# Designing an antibody against a TerB family protein

The target is a TerB family tellurite resistance protein from Myxococcota. Its binding site is mostly helical and mixes acidic side chains with hydrophobic ones.

Target sequence: MSYHRAVTFDDLEEGERIALMGLVRLMVHVDGEFSREEVQALSGLARDLGAARFWASMSEVQTMEVGDLTAIVGEVARPEIREWMYGVLLGIAAVDGIADGESELLGWLMDAWSLGD

Starting antibody Fv: VH: DVQLQESGPSLVKPSQTLSLTCSVTGDSVTRGPWSWIRKFPGNRLEYMGYVFVKGLTAYNPSLKSRISITRDTSKNQYYLDLNSVTTEDTATYYCANLNRDYWGQGTLVTVSA VL: DIVLTQSPATLSVTPGNSVSLSCRASQSVSDNLHWYQQKSHESPRLLIKYASTLQSGIPSRFRGRGRGTRFRLSINSVETEDFGMYFCQQDKSWPYTFGGGTKLEIK

Modelled complex:
């Protein structure tokens, strides 16, 4: 696996940070518990972004209303960030094989961000 | 073309459950959010709630625990159940997807003894 | 809940004249403010998204502006087809809310 460079939270606007973390919450089972596989995938992402802010941000989004999260996601405007976030979520989904619910979220996101050009 | 159509009773007695169906053609209910919105006499609109990916829901707190929005992906439909209705629940009910500007035609439901 | 207050409640206008409708939010909604038109016996129709983005198929005589707590919808040279109800709607904060509406009617 190679990246041109690792994205950190300093590269993201506040709304982009919340959108990413909210999408991660919606992608994985966040009914109060994470699977072992989900923890491993999240640990890798947390290391890349900045672990302290990642886990603090995850706690922050756990209590947000779904309606607020979807509105914030829709406000993400930068094309390079949209594509990067989609790739991150796809990578997380691939850990367990892409479930129907994960496919729904990715499909919604593709439409919301016009990624299917 | 996408079409949304509400169906259900036009008259419901107080204390009963109001149950409505939205039939969606031309798009999938898996591509939500799919919402219920009502318009009261006097033109006040209320966003009641929606169903989203994985069946996640968001409900207006004003409806407390009286509201349930569910979906059936095999029928491409989603539903509103509103429990313990009163005459204050008399309204025109719309199914909608506001992100895409999809609206049903609306169905008037009267709550009366 | 974010309260959207629309004024005036009713606006009477002679076709050909221009009008402006107001929507005020009880707290900032950024640009997450959308305008709908609803004519008698029809479903609402989206006119303006994100305060100022005119939707496809909507005549250019409609213009939206504003940010934060104060928003306006302008209609230059009102036509007879424009009469009806106009609602603002916010989706910044859950629960999403609508304004009380402005009725645009013939003078």
């Amino acid at each position: 696996m190679s990246y041109h460079r690792a994205v950190t939270f300093d590269d993201l606007e506040e709304g982009e940070r919340i959108a990413l973390m909210g999408l991660v919450r919606l992608m994985v089972h966040v009914d109060g518990e994470f699977s072992r596989e989900e923890v491993q995938a999240l640990s890798g992402l947390a290391r890349d972004l900045g672990a302290a802010r990642f886990w603090a941000s995850m706690s922050e989004v756990q209590t947000m209303e779904v309606g607020d999260l979807t509105a914030i996601v829709g406000e993400v405007a930068r094309p390079e960030i949209r594509e990067w976030m989609y790739g991150v979520l796809l990578g997380i989904a691939a850990v367990d094989g892409i479930a129907d619910g994960e496919s729904e979220l990715l499909g919604w996101l593709m439409d919301a961000w016009s990624l299917g050009d | 073309d996408v079409q949304l159509q509400e169906s259900g009773p036009s008259l419901v007695k107080p204390s009963q459950t109001l149950s409505l169906t939205c039939s969606v053609t031309g798009d999938s209910v898996t591509r939500g959010p799919w919402s219920w919105i009502r318009k009261f006499p006097g033109n006040r609109l209320e966003y009641m709630g929606y169903v989203f990916v994985k069946g996640l829901t968001a409900y207006n707190p004003s409806l407390k625990s009286r509201i349930s929005i569910t979906r059936d992906t095999s029928k491409n439909q989603y539903y509103l159940d509103l429990n313990s209705v009163t005459t204050e629940d008399t309204a025109t009910y719309y199914c909608a997807n506001l992100n895409r500007d999809y609206w049903g035609q609306g169905t008037l439901v009267t709550v009366s003894a | 809940d974010i309260v959207l207050t629309q004024s005036p409640a009713t606006l009477s206008v002679t076709p050909g004249n221009s009008v402006s409708l107001s929507c005020r939010a009880s707290q900032s909604v950024s640009d997450n403010l959308h305008w709908y038109q609803q004519k008698s016996h029809e479903s609402p129709r989206l006119l303006i998204k994100y305060a100022s983005t005119l939707q496809s198929g909507i005549p250019s005589r409609f213009r939206g502006r504003g940010r934060g707590t104060r928003f306006r919808l302008s209609i230059n040279s009102v036509e007879t087809e424009d009469f009806g109800m106009y609602f603002c709607q916010q989706d910044k904060s859950w629960p999403y809310t609508f304004g009380g509406g402005t009725k645009l009617e013939i003078k």

The prefixes H: and L: mark the antibody's heavy and light chains, each numbered sequentially; target residues have no prefix. All complexes here are computer models, and all outcomes are predictions rather than measurements.

## H:Y50→F and H:A58→R

In CDR-H2, H:Y50 hydrogen-bonds to the backbone of G67, which H:A58 grazes. What happens when one loses its hydroxyl and the other becomes arginine?

The modelled interface deteriorates sharply, leaving no reliable pose. The missing hydroxyl or the added bulk could be responsible. The starting antibody remains the working design.

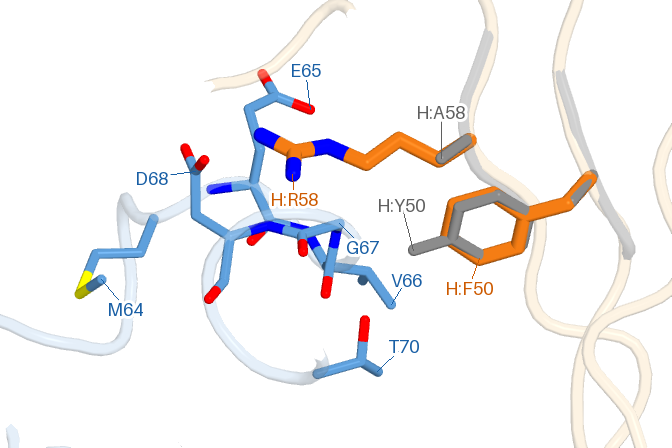
H:Y50→F and H:A58→R overlaid on the earlier pose near V66, G67 and T70, with old side chains gray, new ones orange and target residues blue. These views use one predicted model apiece and draw its polar contacts as dashes; the text follows the consensus of the predictions, so the two can differ.

## H:R100→H

H:R100 in CDR-H3 forms a salt bridge with D111. How does histidine compare?

The predicted effect is positive, and the mutation is kept. Histidine hydrogen-bonds to D111, suggesting that a shorter, largely neutral partner suffices, although the contacts do not explain its advantage.

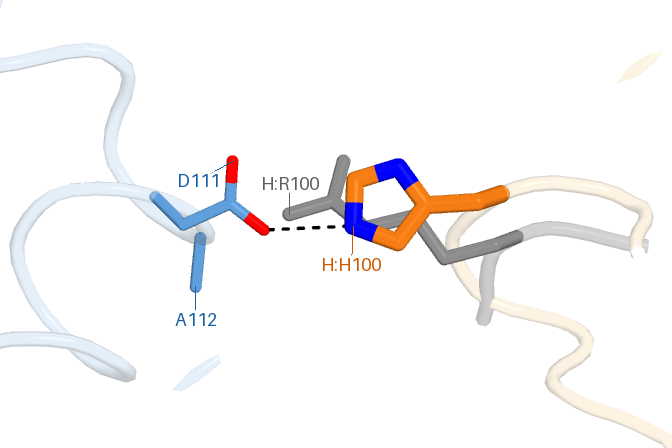
H:R100→H beside D111 and A112.

## H:Y50→V and L:Y96→L

Both tyrosines hydrogen-bond to T70, and L:Y96 in CDR-L3 also bonds to the G67 backbone. What do aliphatic replacements do?

The predicted effect is strongly negative, and this candidate cannot be placed with confidence. Losing the rings and hydroxyls probably removes support around T70. Both tyrosines stay.

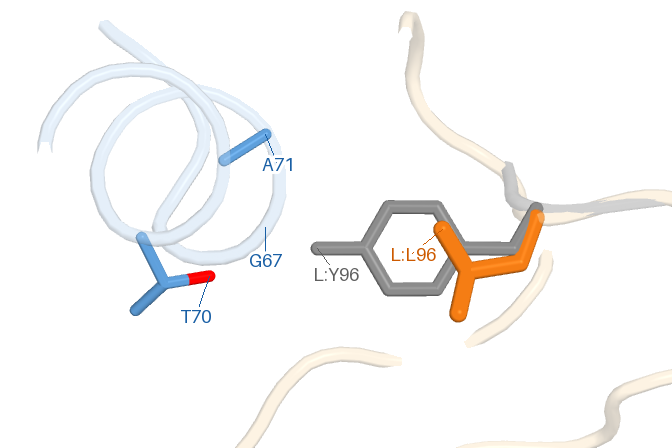
L:Y96→L overlaid on the earlier pose near G67, T70 and A71.

## H:L56→R and L:S93→G

H:L56 in CDR-H2 rests against V30, while L:S93 in CDR-L3 skims D68. How do arginine and glycine fare?

The modelled interface deteriorates greatly, with no dependable placement, so neither is kept. A charge may suit hydrophobic V30 poorly, or glycine may loosen its loop.

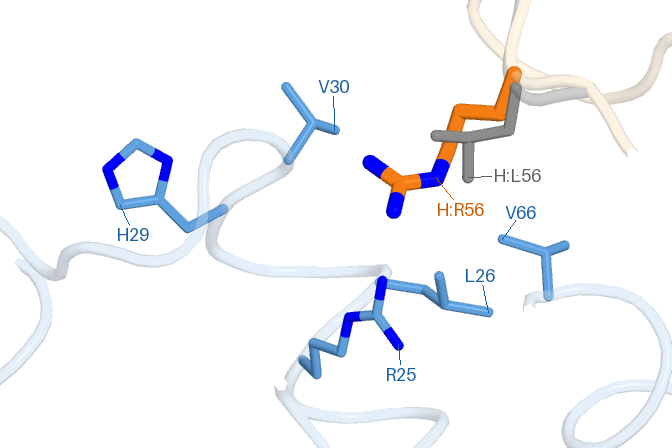
H:L56→R overlaid on the earlier pose near H29, V30 and V66.

## L:D91→E and L:S93→K

These CDR-L3 residues lightly touch A71 and D68, respectively. What comes of a longer acid and an added positive charge?

The modelled interface improves, and both mutations enter the working design. Their own contacts remain marginal, but hydrogen bonds appear from L:N32 to E75 and from L:Y50 to the G74 backbone. The benefit may be indirect, through a shift in how the light chain sits.

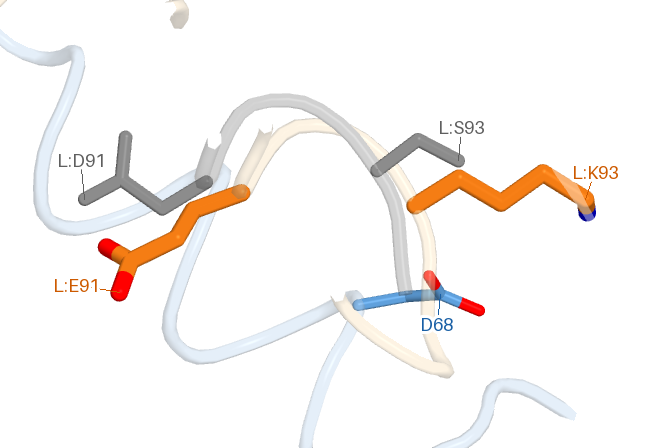
L:D91→E and L:S93→K, shown with D68.

## H:H100→R and L:N32→H

H:H100 hydrogen-bonds to D111, as L:N32 in CDR-L1 does to E75. What if arginine returns and the asparagine becomes histidine?

The predicted effect is negative, and the pair is dropped. Arginine regains its salt bridge, while L:H32 lies against E75 without bonding. Hydrogen bonds from H:K54, L:Y50 and L:Y96 to the target backbone vanish, which may outweigh the restored bridge.

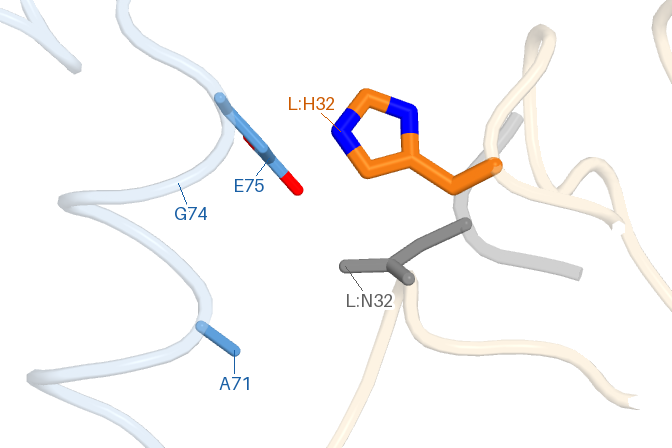
L:N32→H near A71, G74 and E75.

## L:K92→R

L:K92 in CDR-L3 makes a salt bridge with E75. Does the choice of positive side chain matter?

The predicted effect is about neutral, so lysine stays. Arginine keeps the bridge and adds packing, suggesting that their shared charge is what counts.

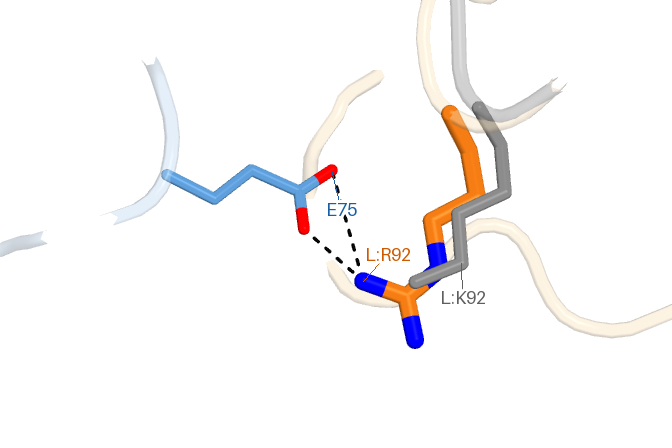
L:K92→R beside E75.

## L:N32→H and L:E91→D

L:N32 hydrogen-bonds to E75, and L:E91 just reaches A71. How does histidine combine with the shorter acid?

The modelled interface deteriorates, and the working design stands. Packing replaces the bond to E75, while L:Y50 loses its bond to G74 and L:Y96 its bond to T70. These losses plausibly explain the decline, though either mutation could contribute.

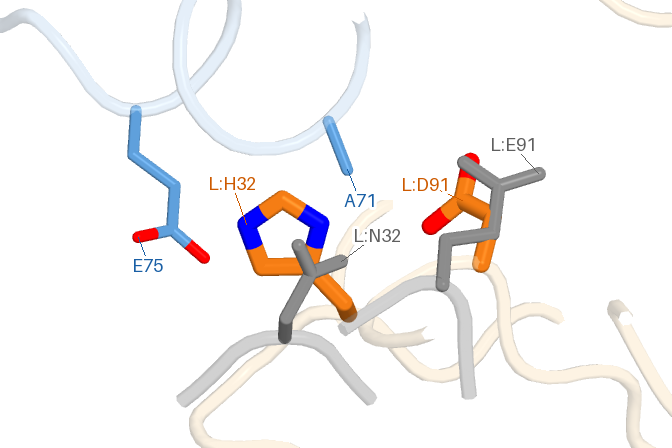
L:N32→H and L:E91→D with A71 and E75.

## H:R31→K

H:R31 in CDR-H1 lies against D111 and forms a salt bridge with it. What changes with lysine?

The modelled interface is about as good as before, and arginine is retained. Lysine makes no lasting target contact, while L:W94 gains packing against E65. The bridge appears dispensable, or the new contact offsets its loss.

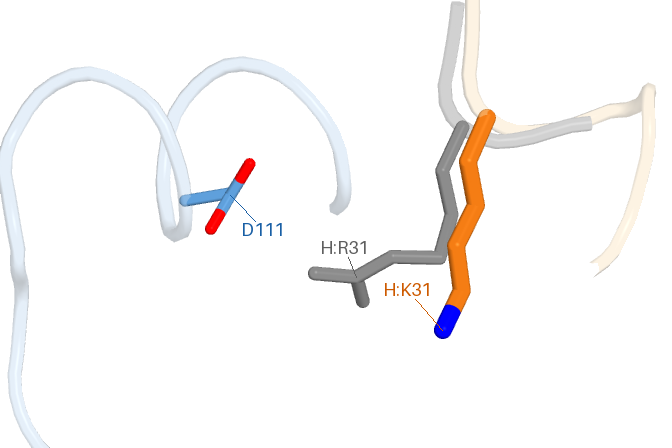
H:R31→K, shown with D111.

## L:N32→H and L:K92→R

L:N32 meets E75 through a hydrogen bond, L:K92 through a salt bridge. What follows when both grow larger?

The predicted effect is negative, so this candidate is set aside. Both interactions survive with added packing, but L:Y50 loses its bond to G74. Since L:K92→R alone is neutral, histidine is the likelier cause in this setting.

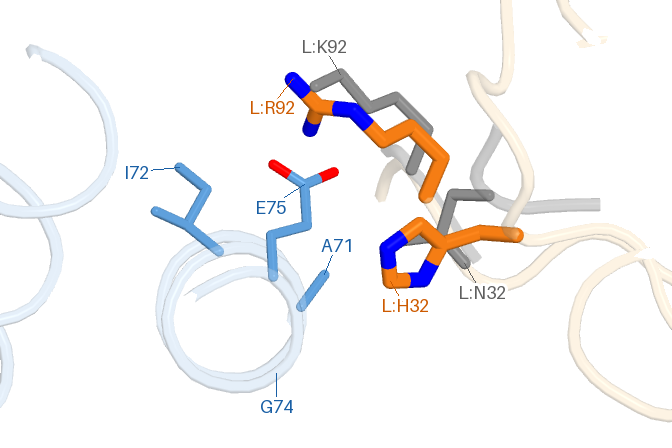
L:N32→H and L:K92→R near A71, G74 and E75.

## H:Y50→Q and H:V53→H

H:Y50 hydrogen-bonds to T70 and the G67 backbone; H:V53, also in CDR-H2, nestles against E104 and L105. How do glutamine and histidine perform?

The modelled interface deteriorates severely, no convincing pose emerges, and both are discarded. Glutamine may fill the ring's space poorly, or histidine may be too large and polar for valine's place.

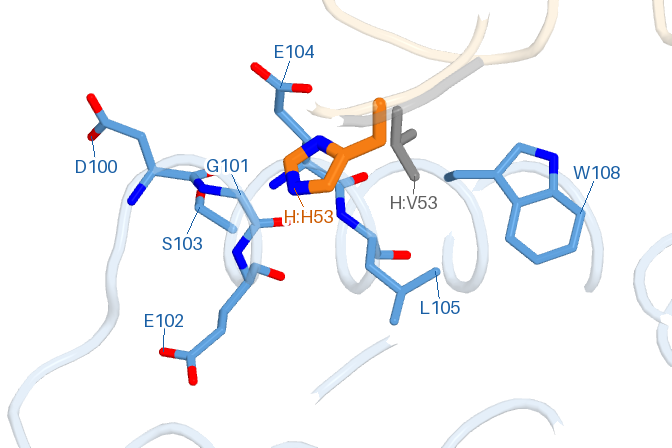
H:V53→H overlaid on the earlier pose near E104, L105 and W108.

## H:V53→W and L:Y50→P

H:V53 contacts E104 and L105, while L:Y50 in CDR-L2 bonds to the G74 backbone. What do tryptophan and proline bring?

The predicted effect is heavily negative, with no trustworthy pose, and neither carries forward. Tryptophan may crowd a snug site, while proline cannot make tyrosine's hydrogen bond and may distort its loop.

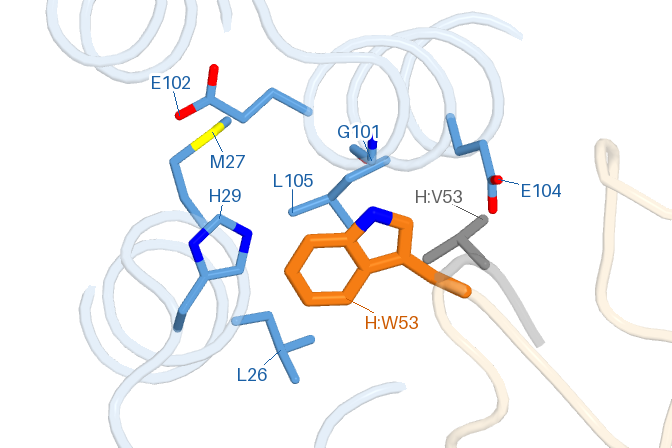
H:V53→W near M27, G101, E104 and L105.

## H:T30→R, H:Y50→W and L:K92→R

H:T30 in CDR-H1 touches E104, H:Y50 bonds to G67 and T70, and L:K92 pairs with E75. What happens when all three are enlarged?

The modelled interface improves, making this the working design. H:R30 forms salt bridges with D100 and E104, H:W50 lies across V66, G67 and T70, and L:R92 keeps the E75 bridge. L:W94 gains contact with E65, although L:N32 and L:Y50 lose their bonds to E75 and G74. Charge pairing and broader aromatic packing probably outweigh the losses, but their contributions cannot be separated.

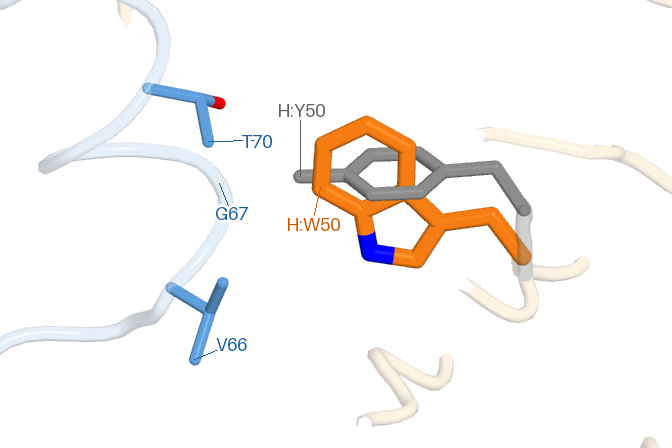
H:Y50→W with V66, G67 and T70.

## H:G32→E and H:F52→A

H:G32 in CDR-H1 brushes W108, and H:F52 in CDR-H2 sits against V66, T70 and W108. What results from adding an acid and removing a ring?

The modelled interface deteriorates drastically and the pose becomes uncertain, so both mutations are rejected. Alanine probably leaves a hydrophobic gap, and glutamate may crowd W108 or repel nearby acids.

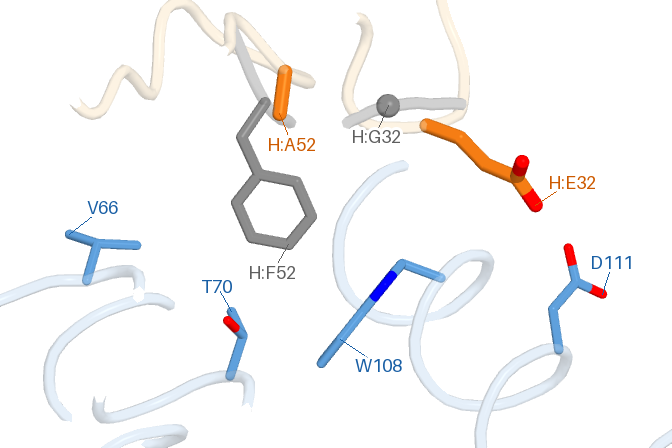
H:G32→E and H:F52→A overlaid on the earlier pose near V66, T70, W108 and D111.

## L:S30→N and L:N32→H

In CDR-L1, L:S30 grazes E75, and L:N32 now only skims A71 and E75. How do asparagine and histidine fare here?

The predicted effect is positive, and both are kept. Each hydrogen-bonds to E75, and L:H32 also presses against A71 and E75. Earlier candidates with this histidine all lose the bond from L:Y50 to G74; here it is already absent, so histidine may cost less. L:N30 could also supply the gain.

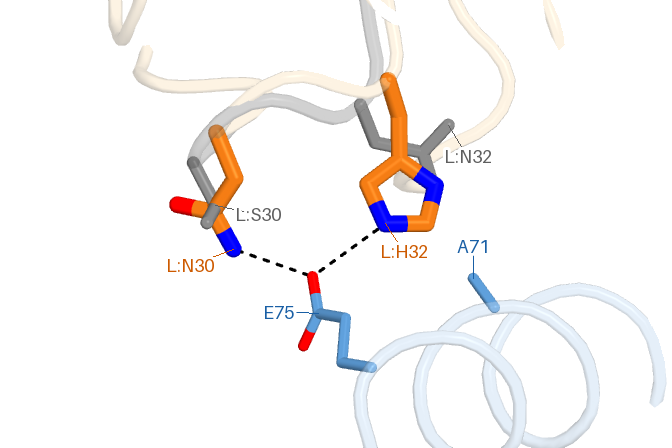
L:S30→N and L:N32→H beside A71 and E75.

## The resulting antibody

This last candidate is the best overall, with a confidently modelled interface far better than the starting one. It carries H:T30→R, H:Y50→W, H:R100→H, L:S30→N, L:N32→H, L:D91→E, L:K92→R and L:S93→K.

Final sequence: VH: DVQLQESGPSLVKPSQTLSLTCSVTGDSVRRGPWSWIRKFPGNRLEYMGWVFVKGLTAYNPSLKSRISITRDTSKNQYYLDLNSVTTEDTATYYCANLNHDYWGQGTLVTVSA VL: DIVLTQSPATLSVTPGNSVSLSCRASQSVNDHLHWYQQKSHESPRLLIKYASTLQSGIPSRFRGRGRGTRFRLSINSVETEDFGMYFCQQERKWPYTFGGGTKLEIK

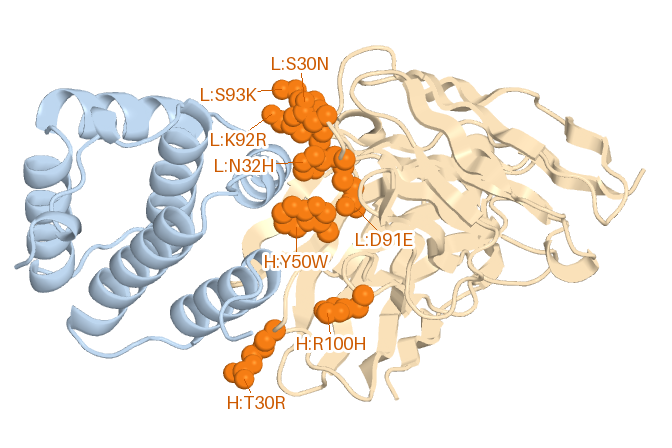
The final complex, with the target pale blue, the antibody pale orange and side chains that differ from the start as orange spheres.

## What this target wants

The predictions favor aromatic packing around V66, T70 and W108, supplied by H:W50 and H:F52, with compact, hydrophobic H:V53 against E104 and L105. Aromatic L:W94 and L:Y96 cover G67 and add hydrogen bonds nearby, while the long H:K54 side chain reaches the backbone of L26 and M27.

At the target's acids, they favor positive or hydrogen-bonding partners. L:N30, L:H32 and L:R92 surround E75, and framework H:R71 forms a salt bridge with E104. H:R30 only packs against E104 in the final model. Histidine is preferred to arginine at H:100, although its bond to D111 is not among the final contacts.

The predictions argue against stripping the central rings, enlarging H:V53 or placing a charge at H:L56. Each warning comes from paired mutations, so individual blame is uncertain. As L:N32→H illustrates, a mutation is best judged together with its neighbors.